# Side-chain replacements in a nanobody against the protease Prp

The target was the ribosomal processing cysteine protease Prp from unclassified Mycoplasmatales.

Target sequence: MTCLLYKLDKKNNFQCITIKGHANYTKTKKDIVCAAISAITNGTVNFLQLHYENDCKIYYQSANISIYPLNNNFECQLCLRLMFYQLENIANFYPDYLKISNTQIFERVT

Starting nanobody, numbered sequentially along the chain: QVQLVESGGGLVQAGGSLRLSCAASERISSFYAMGWFRQAPGKEREFVAAIRWLRGYTDYADSVKGRFTISRDNNKNTISLQMNSLKPEDTAVYYCAAGKSGGNQRKEEYYDHWGQGTQVTVSS

Computed backbone of the complex, before any changes:
Amino acid sequence: MTCLLYKLDKKNNFQCITIKGHANYTKTKKDIVCAAISAITNGTVNFLQLHYENDCKIYYQSANISIYPLNNNFECQLCLRLMFYQLENIANFYPDYLKISNTQIFERVT
Amino acid sequence: QVQLVESGGGLVQAGGSLRLSCAASERISSFYAMGWFRQAPGKEREFVAAIRWLRGYTDYADSVKGRFTISRDNNKNTISLQMNSLKPEDTAVYYCAAGKSGGNQRKEEYYDHWGQGTQVTVSS
């Protein structure tokens, strides 16, 4: 199961989005849902890295992608809202594959 | 502890309208979604409507679509259910619910907090 964790600021801008876990936790070789999640996530991340590298910081860790907006750039936030909406549709139709959670837990910097 | 308090229930003739309200003790922006469920006597509790906080995206049970409207008010920290063209089949206890998780928002398992319910009775 894939999890989308997000956090908003007071103005409803994304402070963080983390997409974590394997898309195929129940293992299917041709799982179209997991392919759709990967295409949406990687397409958005690749676009942000190419065009907005100074506005978003992206971290890859194992099976996790974390996106941290560095500012409230309108276009970066719009891309993240589009990605979120597309993933939200997948979670609505395929809840066994994607769970979305609004989190208030701050990641600690060590 | 999160508390949800419904209001606005009552008795109404068929074809009439009611507006339910749900007040939350916690900021509603801290949830992923809020919704309304209902339970008629002798029946299982069923989904009525949901609203997702960030997008304001709404979903409705087929039986109420076009007649009911869910909305939110950040300033009053409430959600509402406007119920128009009421039918006797809409008679039930209506529950407000809130959850931090999303997926199939028609399922009760995505809601962590529930109100005590408010009675809606629609006479013929």

All structures and binding effects described here were computed, and only experiments could confirm them.

## Trial 1: Y32→F, G102→A and N104→G

These replacements were expected to reduce affinity sharply against the template, initially the starting nanobody. In CDR1, Y32 had rested on target Y6, E88 and I100 and hydrogen-bonded to E88. In CDR3, G102 had paired backbones with target I100, and N104 had touched target P95. Phenylalanine lacks the hydroxyl that can bond to a carboxylate, but the variant could not be placed reliably, so the cause remained open.

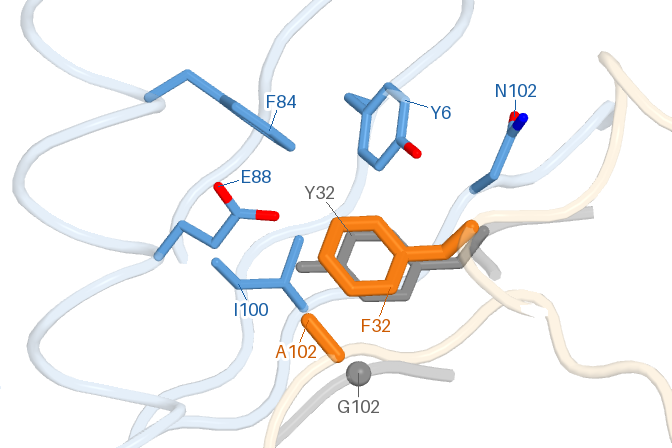
Y32→F and G102→A near target Y6, E88 and I100, with old side chains gray, new ones orange and target residues blue. In every panel, a dashed line is a polar contact in that particular model; the text counts only contacts that most of the models share.

## Trial 2: Y32→S and G102→L

The predicted effect was strongly negative, and no dependable complex emerged. Serine gave up the ring that had covered target Y6 and I100, while leucine added branched bulk where the nanobody's main chain met the target strand. Either could have been responsible.

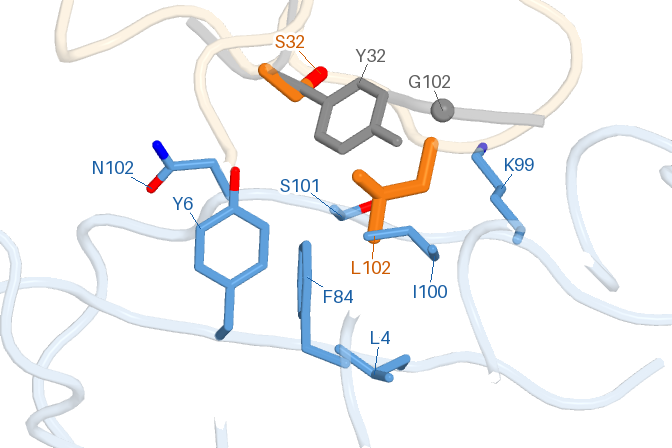
Y32→S and G102→L overlaid on the template's pose, near target Y6, K99 and I100.

## Trial 3: R52→Y, K100→S and G103→L

This combination was computed to be highly unfavorable, with an uncertain binding mode. R52 in CDR2 had formed a salt bridge with target E88 and a hydrogen bond with target N92, and tyrosine could not supply its charge. In CDR3, K100 had paired backbones with target N102, while G103 had only grazed target A91, N92 and P95.

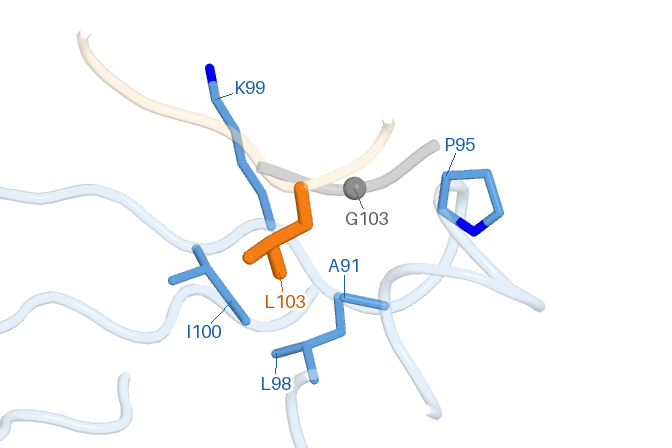
G103→L overlaid on the template's pose, near target A91, P95 and L98.

## Trial 4: Y57→F and Q105→V

Both together were predicted to be tolerated, with essentially no change, and the template was kept. Y57 in CDR2 had lacked a stable partner, whereas phenylalanine leaned on target N92. Position 105 in CDR3 made no lasting contact as either residue. Nanobody S101 also met target S101, but the added contacts brought no evident benefit.

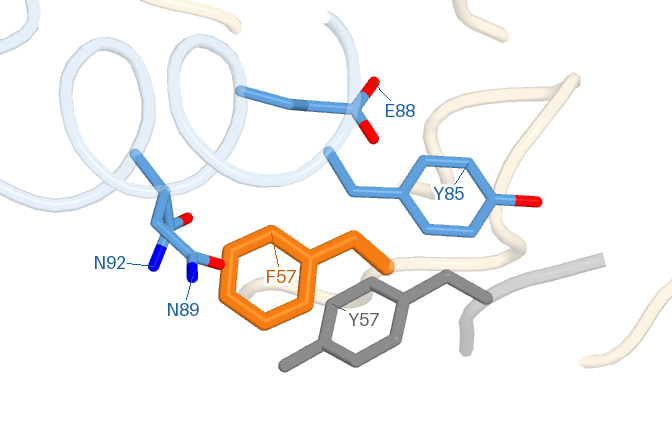
Y57→F beside target Y85, E88, N89 and N92.

## Trial 5: S101→I and G102→R

The modelled interaction got much weaker, and the nanobody had no trustworthy placement. Its S101 had lain against target K99, next to the backbone bond between G102 and target I100. Isoleucine offered that lysine no polar partner, and arginine brought bulk and a like charge nearby, so crowding or repulsion was plausible.

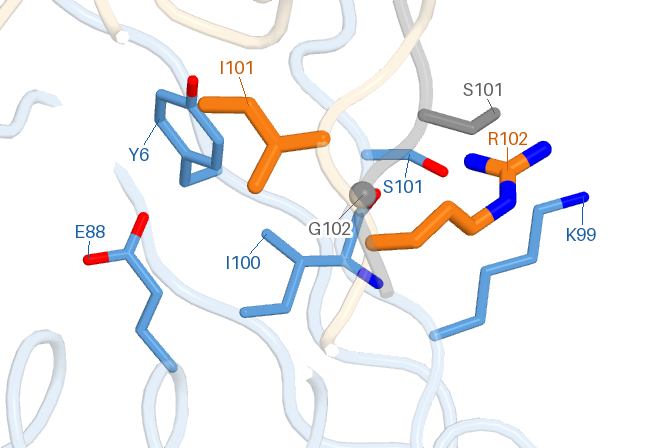
S101→I and G102→R overlaid on the template's pose, near target K99, I100 and S101.

## Trial 6: Y57→F and S101→N

The predicted effect was neutral, and neither replacement was retained. Asparagine at nanobody position 101 traded contact with target K99 for a hydrogen bond to target S101, apparently an even exchange. F57 only brushed target N92 this time, suggesting that its earlier contact had been marginal.

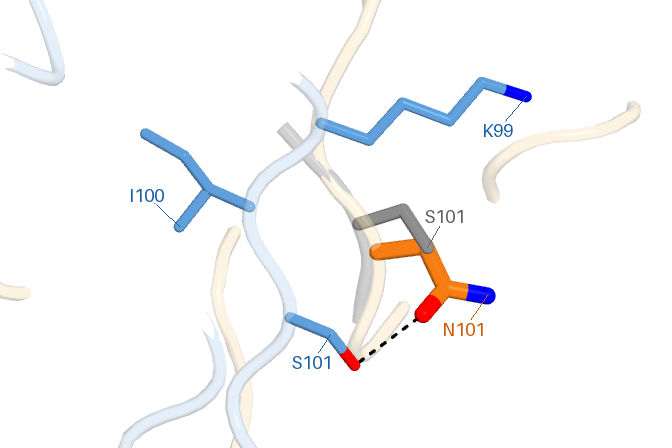
S101→N beside target K99, I100 and S101.

## Trial 7: G102→L and Q105→T

This pair was predicted to be severely damaging, and no reliable pose was found. Q105 had no persistent contact to lose and had already accepted valine. Suspicion therefore fell on L102, which may have obstructed the close main-chain approach to target I100.

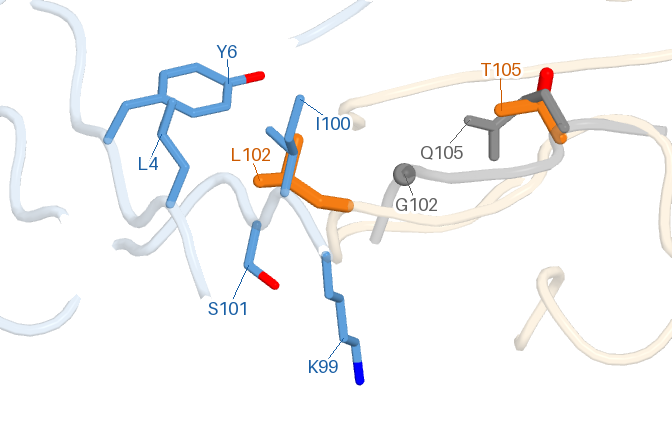
G102→L and Q105→T overlaid on the template's pose, near target L4, Y6 and I100.

## Trial 8: W53→Q and S101→H

These replacements were expected to reduce affinity greatly, and left the complex poorly defined. W53 in CDR2 had only skimmed target L8 and N12, and nanobody S101 had touched target K99. Such modest contacts did not explain so large a loss, although tryptophan might have helped shape its own loop.

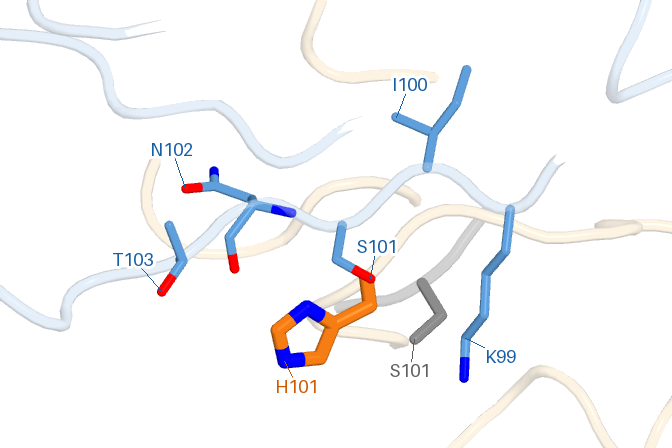
S101→H overlaid on the template's pose, near target K99, S101 and N102.

## Trial 9: G102→K and Y110→I

The pair was computed to be very unfavorable, with no credible docking. Y110 in CDR3 had made only glancing contact with target P95. Lysine at nanobody position 102, like arginine, put a long positive side chain near target K99 and may have disturbed the backbone bond to target I100.

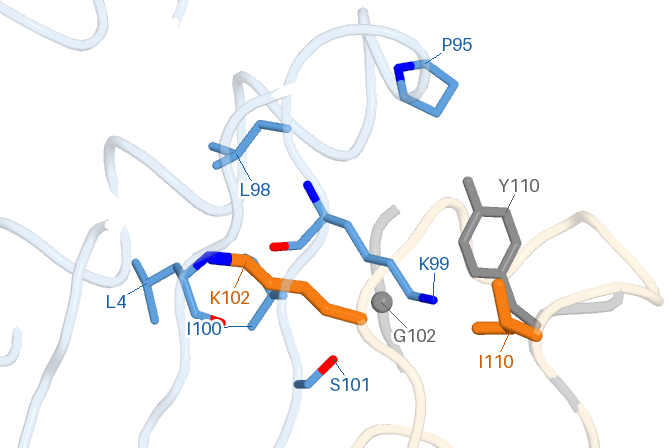
G102→K and Y110→I overlaid on the template's pose, near target P95, K99 and I100.

## Trial 10: L54→P and S101→R

The modelled interaction got weaker, though less drastically, and the pose was again uncertain. L54 in CDR2 had nestled among target L8, F14, R81 and F84, a largely hydrophobic patch. Proline would reach less far and constrain the loop, while arginine at 101 would confront the positive charge of target K99.

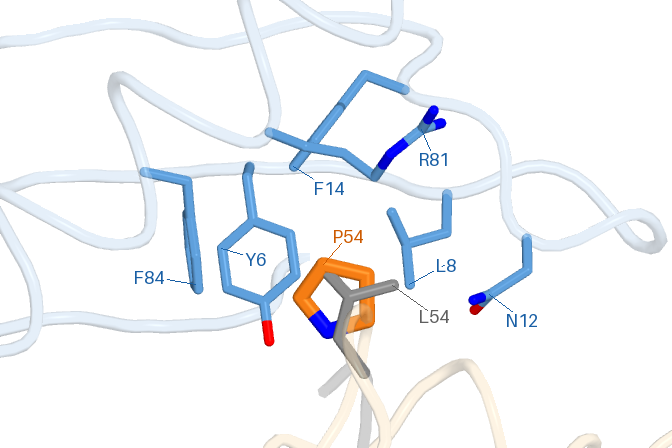
L54→P among target L8, F14, R81 and F84.

## Trial 11: R52→N, K100→Y and G103→Y

The predicted effect was heavily negative, with no well-defined complex. Neutral asparagine could not reproduce the salt bridge from R52 to target E88. The tyrosines added rings on either side of the CDR3 stretch that followed the target strand, one in place of K100, the backbone partner of target N102. Their effects could not be separated.

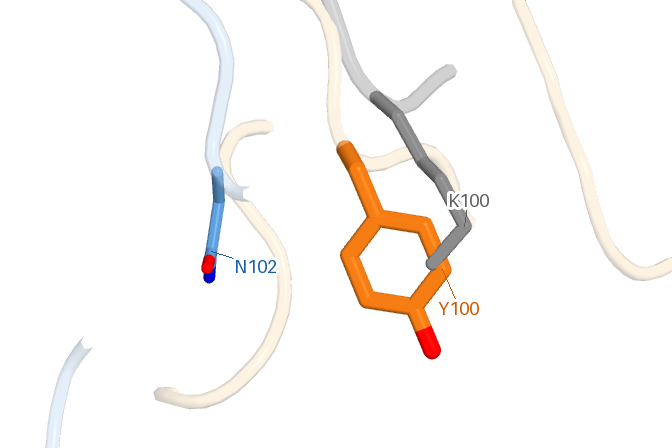
K100→Y beside target N102.

## Trial 12: S29→N and S101→E

These replacements were expected to enhance affinity greatly, and the variant became the template. S29 in CDR1 had offered just a backbone hydrogen bond to target N102. Asparagine kept it, lay against target L8, and hydrogen-bonded to target N12 and the backbone of target D9. Glutamate at 101 preserved the contact with target K99 and added a salt bridge.

Nanobody R27 also settled against target K10, while N104 lost touch with target P95. Both new side chains looked well matched, the amide to a polar loop and the acid to a lysine, but neither was tried alone.

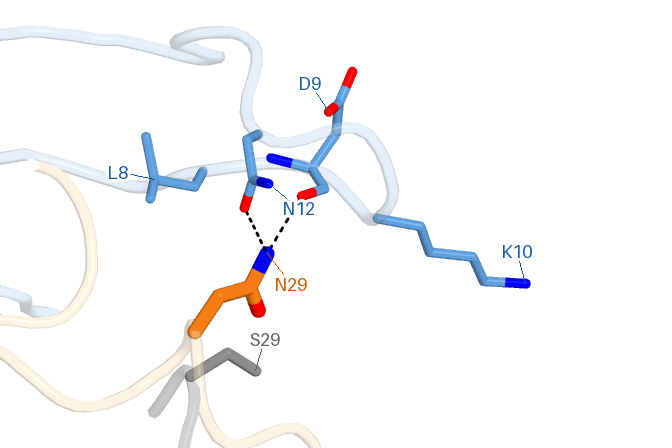
S29→N beside target L8, D9, K10 and N12.

## Trial 13: R27→Y, N29→S and F31→Q

Against the new template, this CDR1 set was predicted to be badly damaging, and its placement was unreliable. R27 had touched target K10 and bonded to the backbone of target D9, and F31 had bonded through its own backbone to target N102. Restoring serine removed the amide of N29, so the grip on the target loop probably suffered at several points.

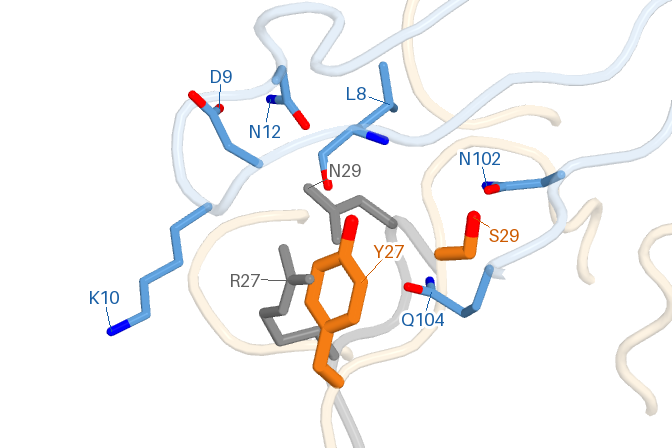
R27→Y and N29→S overlaid on the template's pose, near target D9, K10 and N12.

## Trial 14: S30→Q, L54→Y and K100→Y

The modelled interaction got far weaker, with no convincing pose. L54 had sat against target F14 and F84, where a longer, hydroxyl-bearing ring may have fitted poorly. S30 in CDR1 and K100 had both bonded to target N102 through their backbones, so any harm from those replacements was presumably indirect.

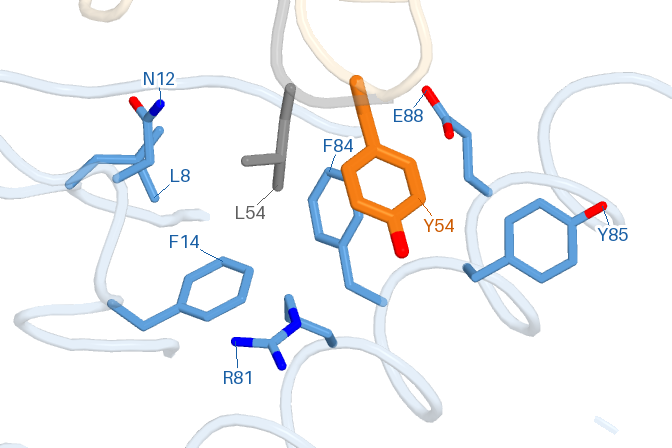
L54→Y among target L8, F14, R81 and F84.

## Trial 15: N29→Y and R52→H

This pair was computed to be strongly unfavorable, and the binding mode was unresolved. Tyrosine was unlikely to reproduce the compact hydrogen bonding of N29 to target D9 and N12. Histidine, short and mostly neutral, was a poor substitute for R52 at target E88 and N92.

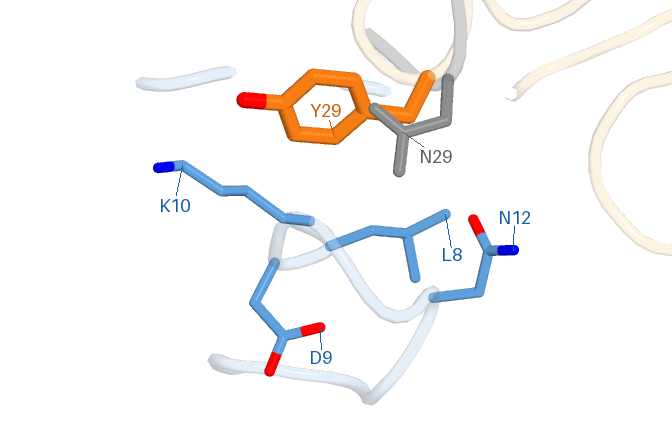
N29→Y overlaid on the template's pose, near target L8, D9 and N12.

## Trial 16: K100→R and G102→S

The pair was predicted to be advantageous and was carried into the template. R100 kept the backbone pairing with target N102 and additionally reached target Q104. S102 retained its backbone bond to target I100, rested against that residue and added a hydrogen bond to its main chain.

Glycine was thus not essential at nanobody position 102. A small side chain able to hydrogen-bond seemed to suit a site where nonpolar or long ones had fared poorly, although R100 may have shared the credit.

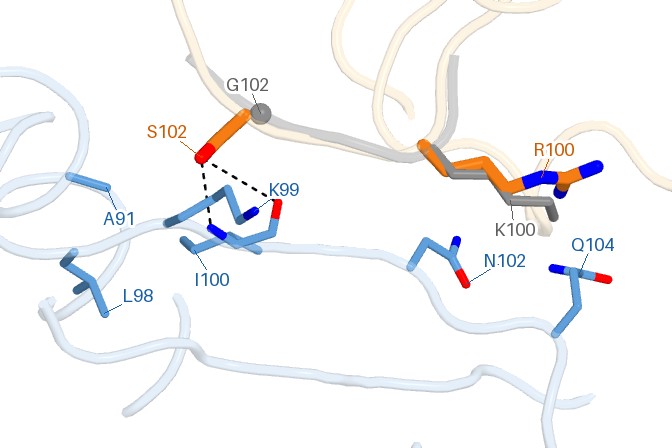
K100→R and G102→S near target I100, N102 and Q104.

## Trial 17: W53→F and R55→K

These CDR2 replacements were predicted to be tolerated without gain, so the template stood. Phenylalanine lost the contact and hydrogen bond that W53 now made with target N12. Lysine kept R55's contact with target Y85 and salt bridge to E88, but dropped its hydrogen bonds to target N89 and the Y85 backbone. Nanobody E101 gained contact with target S101. The lost bonds appeared dispensable while the ring and charge remained.

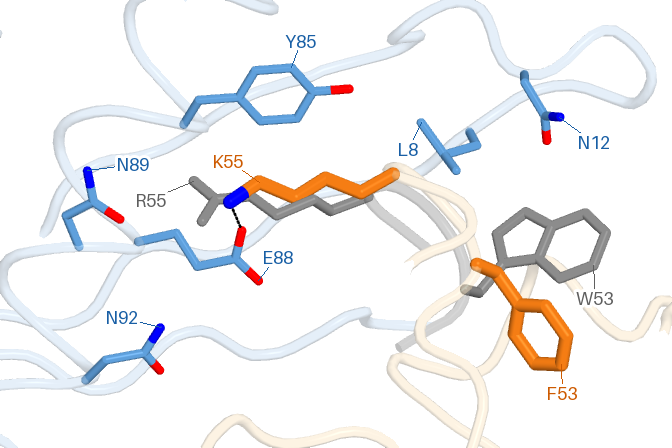
W53→F and R55→K near target N12, Y85, E88 and N89.

## Trial 18: Y32→M and R55→Q

The predicted effect was negative. Methionine still touched target E88 and I100, but lost target Y6 and the hydrogen bond to E88. Glutamine stayed against target Y85, with a neutral hydrogen bond to E88 replacing the salt bridge and R55's other bonds gone.

Nanobody R52 also released target N92, and R100 left target Q104. New contacts from E101 to target S101 and from the G103 backbone to target N92 did not compensate. Weaker engagement of target E88 was a likely contributor.

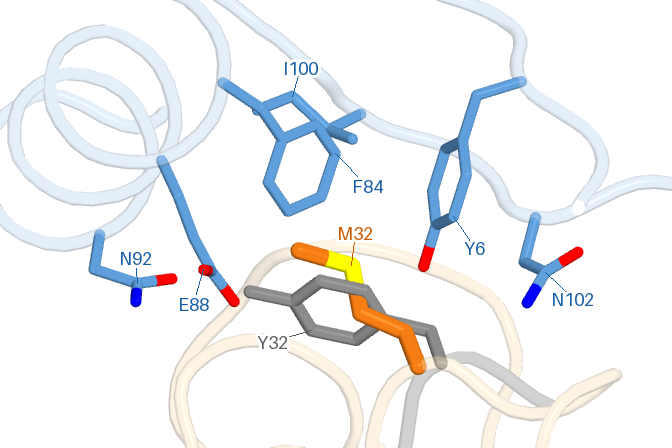
Y32→M near target Y6, E88 and I100.

## Trial 19: I28→T, Y57→R and G99→T

These replacements, in CDR1, CDR2 and CDR3 respectively, were expected to enhance affinity and were adopted. None of the positions held a persistent target contact before or after, and the only addition was nanobody E101 touching target S101. That contact had also appeared in unimproved variants, so the interface did not explain the gain. An effect on loop shape was possible.

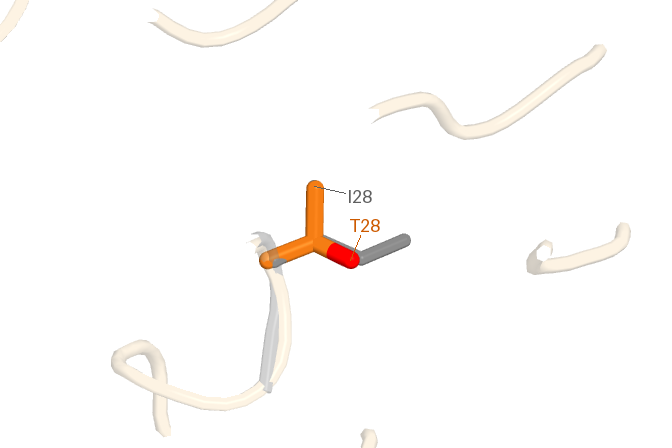
I28→T, with no target residue near enough to be drawn.

## The final design and the target's preferences

The best design came from trial 19 and carried I28→T, S29→N, Y57→R, G99→T, K100→R, S101→E and G102→S. It was predicted to bind far better than the starting nanobody, with a confidently modelled interface.

Final sequence: QVQLVESGGGLVQAGGSLRLSCAASERTNSFYAMGWFRQAPGKEREFVAAIRWLRGRTDYADSVKGRFTISRDNNKNTISLQMNSLKPEDTAVYYCAATRESGNQRKEEYYDHWGQGTQVTVSS

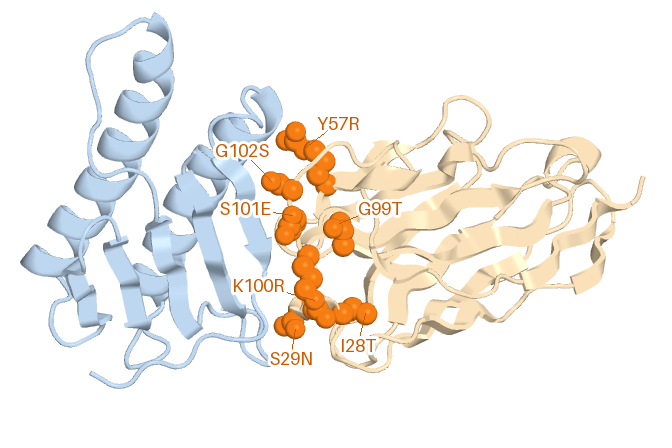
The final complex, with the target pale blue, the nanobody pale orange and side chains that differ from the start as orange spheres.

Along the target's K99–N102 strand, the predictions favored backbone pairing from CDR3, with arginine at nanobody position 100, glutamate at 101 facing target K99, and a small, hydrogen-bonding serine at 102. At the target's D9–N12 loop, they favored N29, supported by R27.

Around the target helix, the favored nanobody kept Y32, R52 and a positive residue at 55, all engaging target E88. L54 filled the patch formed by target L8, F14, R81 and F84, next to an aromatic residue at 53.

The predictions argued against neutral residues at nanobody positions 52 and 55, loss of Y32, proline or tyrosine at 54, positive charge beside target K99, and bulk at 102 or 103. Because replacements were always combined, each of these preferences remained an inference.